# A minibinder for a Rieske-like [2Fe-2S] domain-containing protein from Paenibacillus

Target sequence: MGVIKGRMKEQQVPVNVSEVIKAKAYPVGDERDFYSLIGRMVTLQNREIGVFRTSDGGLFALDNVRINPEGIRLTEGIVSGHTVYDPSDDWKVDLETGDVTREASNITKVPAYRVHIMKSKLYIVLA

Starting binder sequence: SYREQVEEAKRLIVAALRRVGLDVAASIREEDGRLVMRALAEPKDGDGEEHEEYTFRFPPDDEQ

Structure prediction before any mutation:
Amino acid sequence: MGVIKGRMKEQQVPVNVSEVIKAKAYPVGDERDFYSLIGRMVTLQNREIGVFRTSDGGLFALDNVRINPEGIRLTEGIVSGHTVYDPSDDWKVDLETGDVTREASNITKVPAYRVHIMKSKLYIVLA
Amino acid sequence: SYREQVEEAKRLIVAALRRVGLDVAASIREEDGRLVMRALAEPKDGDGEEHEEYTFRFPPDDEQ
């Protein structure tokens, strides 16, 4: 923390910037092991997180919940575009935002987590 | 443009971090009408442990 903030001052950054905010990022494996269109569950700190790779190569991480309590978890859904859904149910979830589209649903959003790739490793940011 | 100035600020920050021995991955996104840089930084000989994500907002939040 202090090293980064001190280096910013030393470099005389050309624009004003507000405070540095830090969060923890956790490695969850080689990013190449997360195949396109297949949801994969990882467990971090007692949280079940679904990781999804889209056909354009994007990686997204969401809480691995059931939108319909009687239905499947998100990782069991079908990935299409930047959405995951269950064809036998009426929900769709945006993989980037976690926004839920479902008629007559109390759930409107699934927590989404930022991801990073560094040296072929996938990291998930937990707040 | 302001976006171009923020991209230059990103280059300077990343260079500074690398000079002190860190590997850095950084990106800029627009969030809530602001440009936000997020960076993951780790020591060059890091072993795949947890690391810190840093967030910088352009411009600063405030009028306070």

Every structure and every change in binding described here is a computed prediction, not a measurement.

## The binder's helix and sheet

Does it help or harm binding to mutate the binder from L to F at position 17, L to P at 40, A to Y at 41 and E to R at 49? It harms predicted binding, so the starting design remains the parent, the best design so far. Binder L40 rests against target H116, M118 and Y123, and proline there could remove that packing and distort the strand. The variant cannot be placed reliably on the target, so this is an inference.

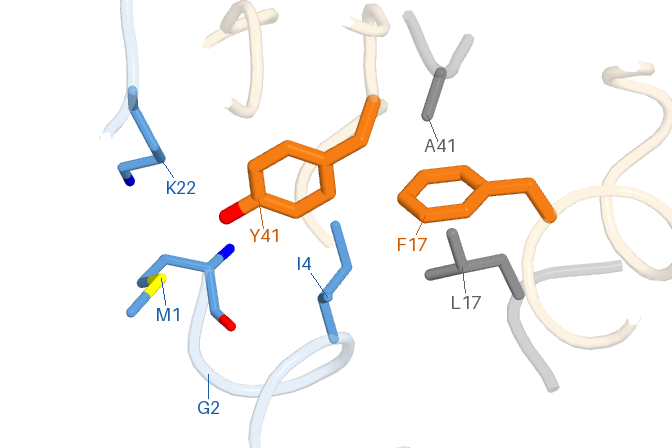
L to F at position 17 and A to Y at 41, overlaid on the parent's pose near target I4 and K22, with old side chains gray, new ones orange and target residues blue. Throughout, dashed lines are the polar contacts of just the one model drawn; some don't hold up in repeat predictions, and the text doesn't count them.

Would L to Y at position 12, L to W at 17, V to M at 24 and F to H at 56 make binding worse or better? Far worse, by prediction, and the parent stays. Binder F56 lies against target I4, M8, V17 and V20, a greasy patch that may suit polar histidine poorly. With no dependable pose, the bulkier helix residues are also suspects.

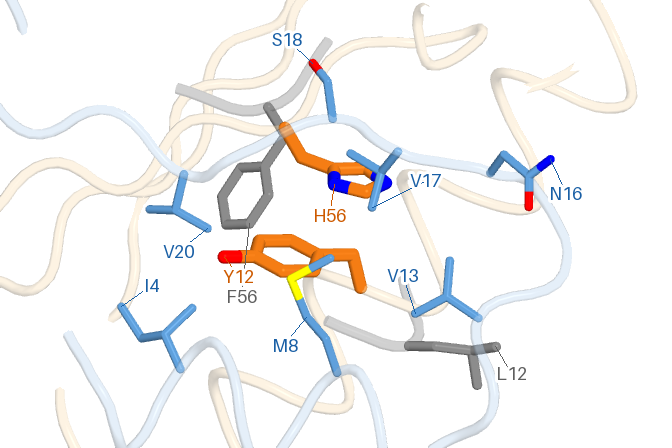
F to H at position 56 and L to Y at 12, overlaid on the parent's pose beside target M8, V13, V17 and V20.

Is the effect of Q to I at position 5, R to I at 19, R to N at 38 and P to E at 43 positive, negative or null? The predicted effect is about null, and the mutations are dropped. Binder N38 replaces a like-charge encounter with target R114 by a hydrogen bond, and binder E43 gains a backbone hydrogen bond to target K119. Lost helix contacts with target M8, Q11 and V15 may cancel those gains.

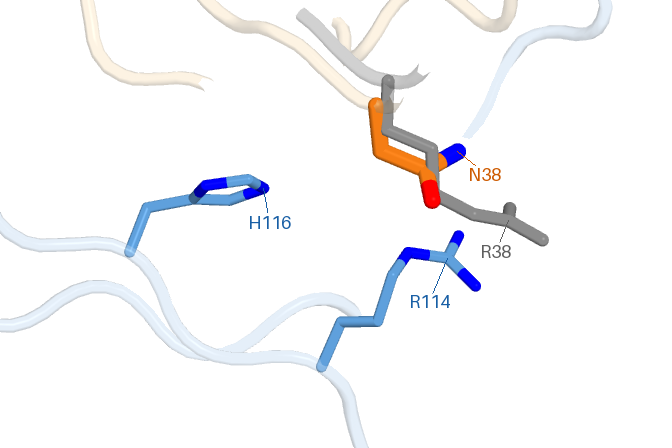
R to N at position 38, with target R114 and H116.

How does a variant with R to F at position 19, E to R at 42, E to D at 53 and F to Y at 56 rank against the parent? Far below it in predicted binding, so it is discarded. In the parent, binder E42 and E53 form salt bridges with target K119 and R114. Reversing one charge and shortening the other side chain could upset both, though no trustworthy pose confirms it.

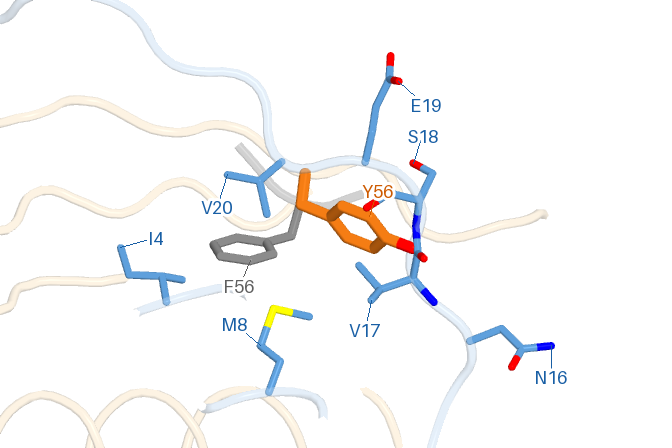
F to Y at position 56, overlaid on the parent's pose among target I4, M8, V17 and V20.

Should A to E at position 16, E to Q at 52, F to H at 56 and D to Y at 61 enhance or reduce affinity? They are expected to reduce it, and are set aside. Neutralizing binder E52 would remove its salt bridge to target K22, and histidine again replaces the well-packed binder F56. The variant's placement is too uncertain to assign blame.

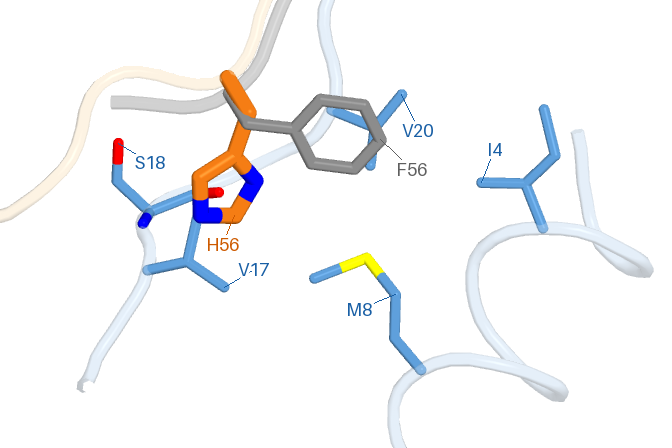
F to H at position 56, overlaid on the parent's pose near target M8, V17 and V20.

## The paired strand and its surroundings

Does P to L at position 59 help or harm binding? It helps greatly in the prediction, and this variant becomes the parent. Binder P59 has no lasting target contact, whereas L59 packs against target N16 and S18 and forms a backbone-to-backbone hydrogen bond with that N16. The binder's third strand already pairs with target S18, I21, A23 and A25. Leucine has the backbone NH that proline lacks, which plausibly lets that pairing extend in this design.

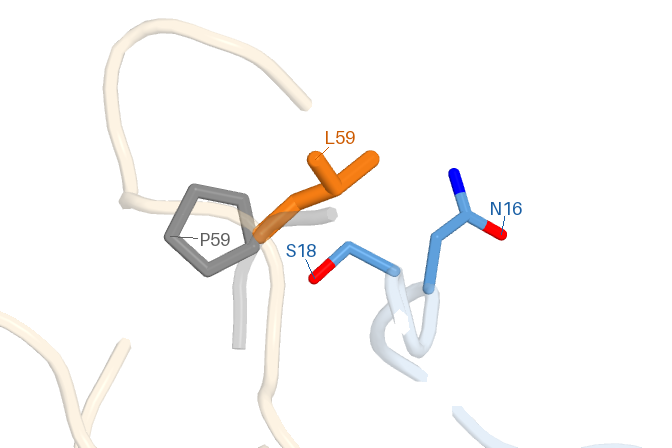
P to L at position 59, with target N16 and S18.

Would binding be worse or better with R to K at position 19, E to Q at 49, E to N at 50 and E to D at 53? Worse, as modelled, so the parent stands. Binder position 50 loses its salt bridge to target K24, and position 19 its hydrogen bond to target Q11. Binder D53 still bonds to target R114 and H116, so the shorter acid is not clearly responsible.

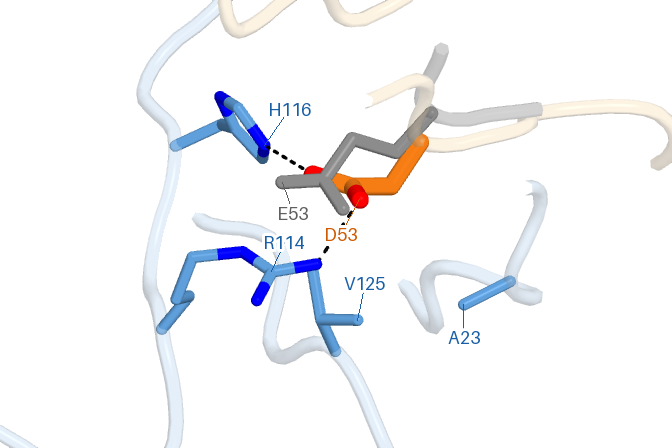
E to D at position 53, with target A23, R114, H116 and V125.

Do Q to K at position 5, V to F at 6, A to L at 25 and R to A at 38 have a positive, negative or null effect on affinity? The computed effect is strongly negative, and none is kept. Binder V6 sits against target V15, which the larger F6 only grazes. Binder A38 gives up arginine's packing against target R114, and salt bridging between binder R29 and target E96 disappears. Any of these losses could contribute.

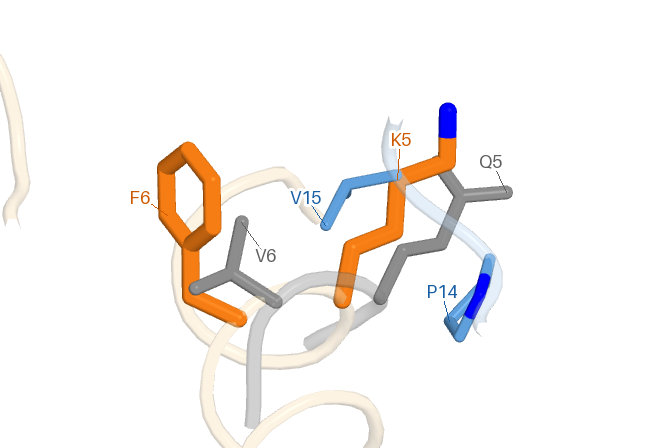
Q to K at position 5 and V to F at 6, with target P14 and V15.

Where does a variant with A to R at position 9, L to I at 12, Y to N at 54 and R to N at 57 rank? Far below the parent in predicted binding, so it goes no further. Binder N57 cannot keep arginine's salt bridge to target E19, and R9 may crowd target V13 where alanine fits. Both ideas are tentative without a reliable pose.

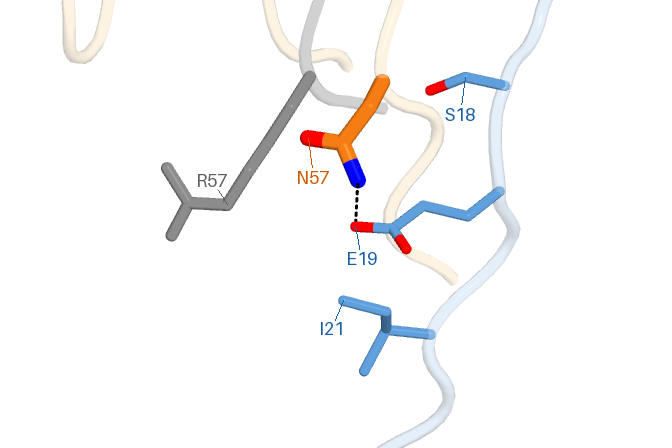
R to N at position 57, with target S18, E19 and I21.

Are L to S at position 12, E to R at 50, E to F at 53 and Y to A at 54 likely to enhance or reduce affinity? They are expected to reduce it sharply, leaving the parent in place. No convincing pose emerges, but the mutations remove the acids paired with target K24 and R114, along with the ring that lies against target K22.

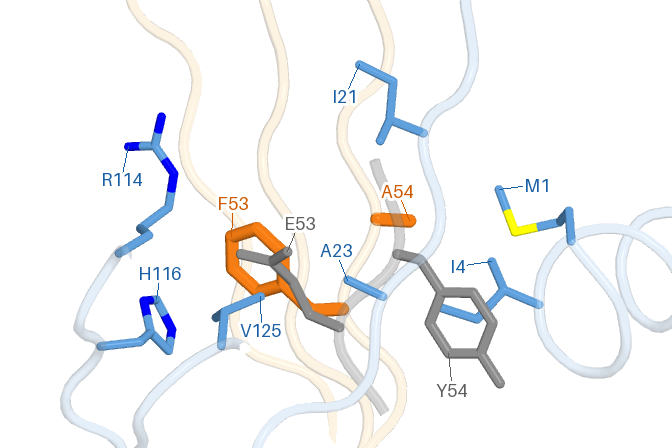
E to F at position 53 and Y to A at 54, with target A23, R114, H116 and V125.

Is binding helped or harmed by A to S at position 9, E to M at 49, E to D at 52 and F to Y at 56? Predicted binding is helped, and all four enter the parent. Binder S9 trades alanine's contact with target V13 for packing against target P14 and a hydrogen bond to target N16. Binder D52 forms salt bridges with target K22 and K24, where E52 made only glancing contact. Binder Y56 keeps target V17 and V20 but leaves I4 and M8. The new polar bonds may explain the gain, though no mutation is isolated.

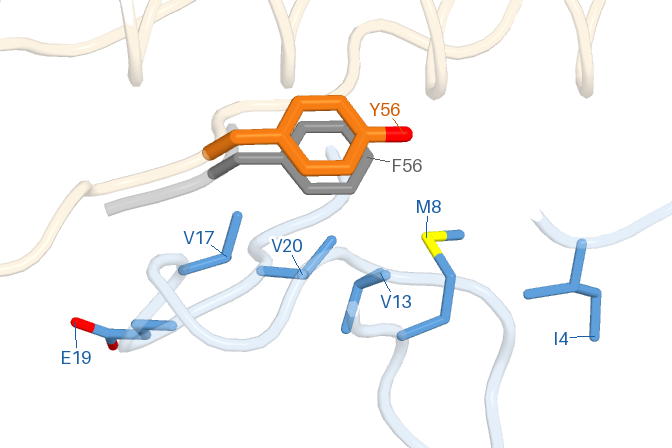
F to Y at position 56, with target I4, M8, V17 and V20.

## The binder's sheet against the target's strands

Would R to F at position 19, E to V at 42, E to G at 53 and Q to D at 64 leave binding worse or better? Far worse in the model, and the parent is retained. Binder V42 still touches target M118. Binder G53 keeps the backbone bond to target A23 but has no side chain to reach target R114, H116 or V125, a plausible source of the loss.

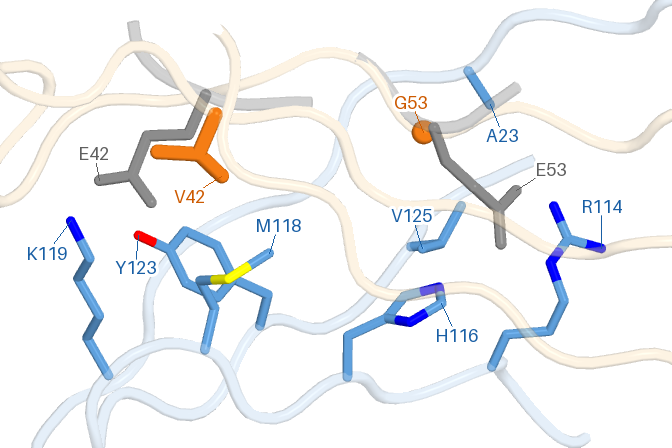
E to G at position 53 and E to V at 42, with target R114, H116, M118 and V125.

Is the effect of L to F at position 22 positive, negative or null? Essentially null for predicted affinity, so leucine stays. Binder L22 has no persistent partner on the target, and F22 merely brushes target R7, apparently too little to matter.

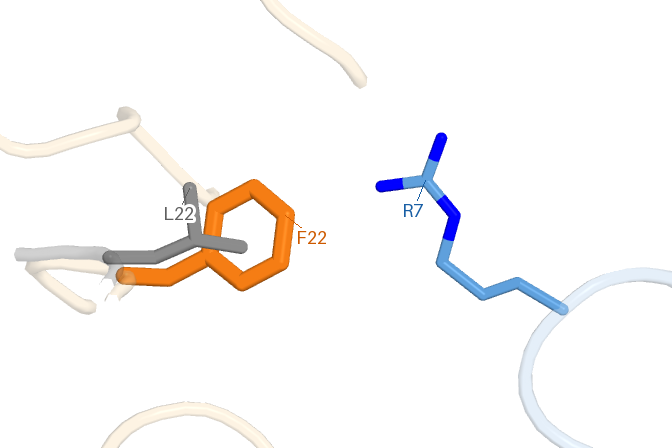
L to F at position 22, with target R7.

How does a variant with D to A at position 23, V to R at 24, L to A at 40 and Y to M at 54 compare with the parent? Its predicted binding falls far below, and it is dropped. Alanine cannot supply the salt bridge from binder D23 to target K119, and would cover less of target H116, M118 and Y123 than binder L40 does. The variant's own contacts cannot be established.

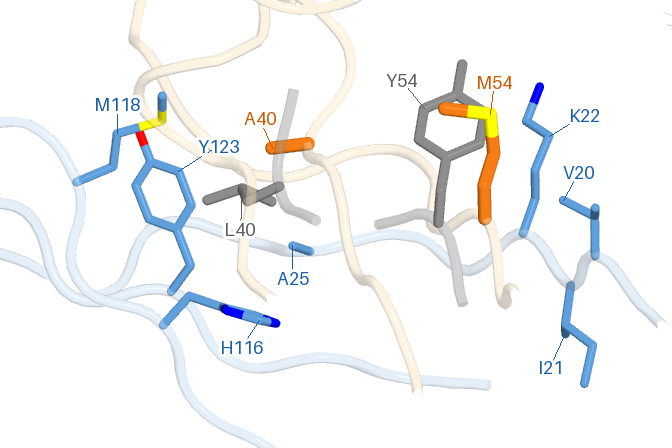
Y to M at position 54 and L to A at 40, overlaid on the parent's pose by target K22, H116, M118 and Y123.

Should Y to F at position 54 enhance or reduce affinity? It is expected to do neither, and tyrosine stays. Either ring lies against target K22, suggesting that the hydroxyl adds little.

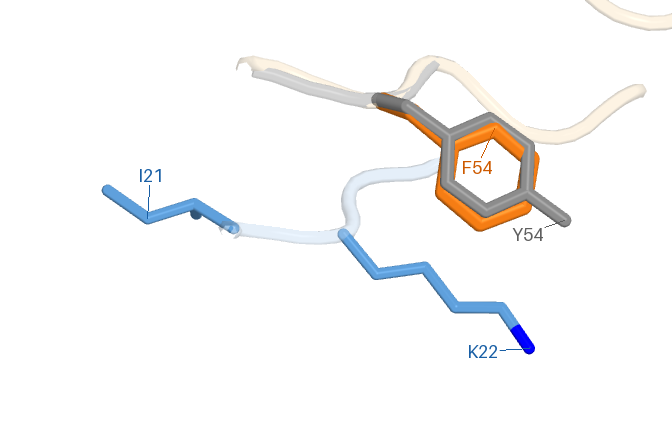
Y to F at position 54, with target I21 and K22.

Do M to D at position 49, H to G at 51, D to E at 52 and L to P at 59 help or harm binding? Neither, really, in the prediction, so the parent continues. Binder G51 loses target Y123 but keeps its backbone bond to target A25, while binder E52 loses the bridge to target K24. Restoring proline removes the backbone bond to target N16, so leucine's earlier advantage may depend on context. Fresh packing of binder Y2, V6 and P59 against target V15 could compensate, but the contacts do not fully explain the tie.

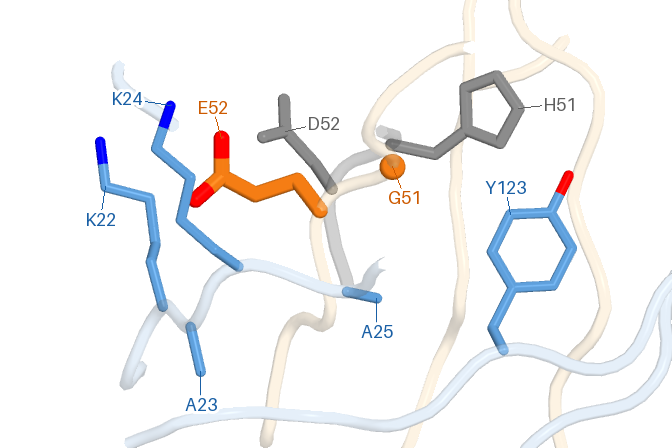
H to G at position 51 and D to E at 52, with target K22, K24, A25 and Y123.

Is E to A at position 53 positive, negative or null for affinity? Strongly negative, by prediction, so glutamate stays. Binder A53 retains the backbone bond to target A23 and contact with target V125, but loses the salt bridge to target R114 and the hydrogen bond to target H116. This trial isolates the side chain and points to its carboxylate as the important feature.

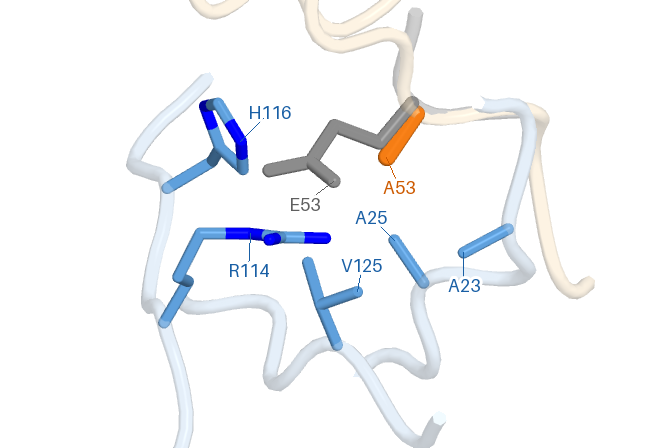
E to A at position 53, with target A23, R114, H116 and V125.

## The flanks of the interface

Where does a variant with D to W at position 23, M to V at 49, T to F at 55 and F to Y at 58 stand against the parent? Far below it in modelled binding, and it is not kept. Binder position 23 again loses the charge that pairs with target K119. Added bulk might also disturb binder 55 beside target I21, or binder 58 beside target N16 and V17, but there is no secure pose to check.

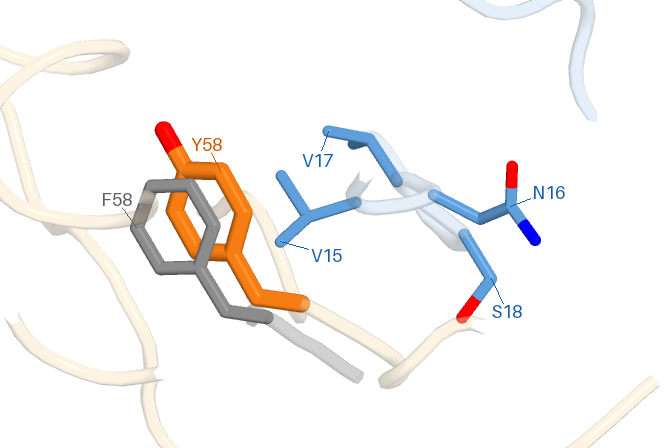
F to Y at position 58, with target V15, N16, V17 and S18.

Would L to I at position 12, L to F at 22, A to V at 25 and E to H at 50 enhance or reduce affinity? They are expected to enhance it, and all four are kept. Binder I12 gains packing against target P14, and binder V25 settles against target M118, which alanine hardly reaches. Binder H50 adds target K24 to the existing contact with target Y26. Closer packing is a reasonable explanation, while binder F22, neutral on its own earlier, makes no lasting contact.

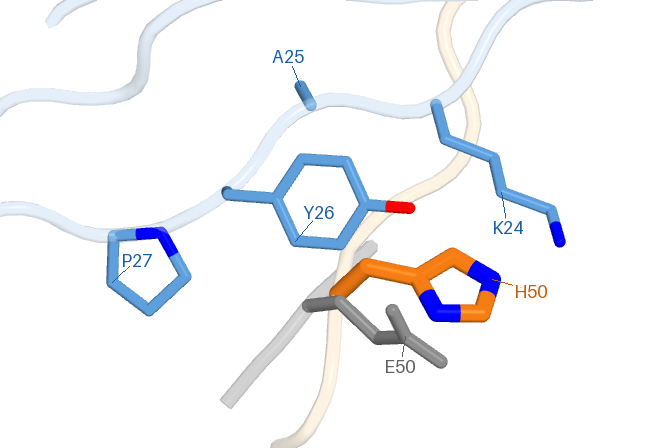
E to H at position 50, with target K24 and Y26.

## What this target wants from a binder

That variant is the best overall, with far better predicted binding than the start. It carries the new residues S9, I12, F22, V25, M49, H50, D52, Y56 and L59.

Final binder sequence: SYREQVEESKRIIVAALRRVGFDVVASIREEDGRLVMRALAEPKDGDGMHHDEYTYRFLPDDEQ

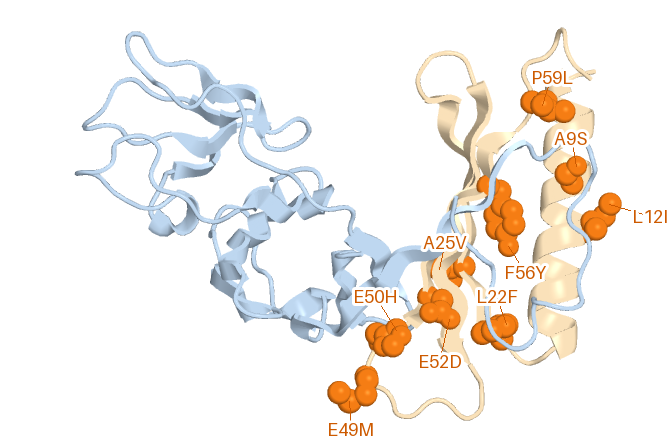
The final complex, with the target pale blue, the binder pale orange and side chains that differ from the start as orange spheres.

The predictions favor a binder strand, running from position 51 into the loop at 59, that pairs backbone to backbone along target N16 to A25. Its clearest side-chain requirement is glutamate at 53, facing target R114 and H116. Leucine at 59 is strongly favored over proline as a single mutation, although one combination tolerates proline.

Around that strand, the favored designs match charges: binder D23 and E42 with target K119, binder D52 with target K22, and binder R57 with target E19. They place aromatic rings at binder 54, 56 and 58, against target K22, V20 and V17. Medium-sized hydrophobic residues add packing, with binder V25 and L40 against target M118 and binder I12 against target P14, while the small binder S9 bonds to target N16.

Above all, the predictions argue against removing the acid at binder 53. They also disfavor combinations that replace binder D23 or L40, remove the ring at 54 or put histidine at 56, though none of those mutations is tested alone.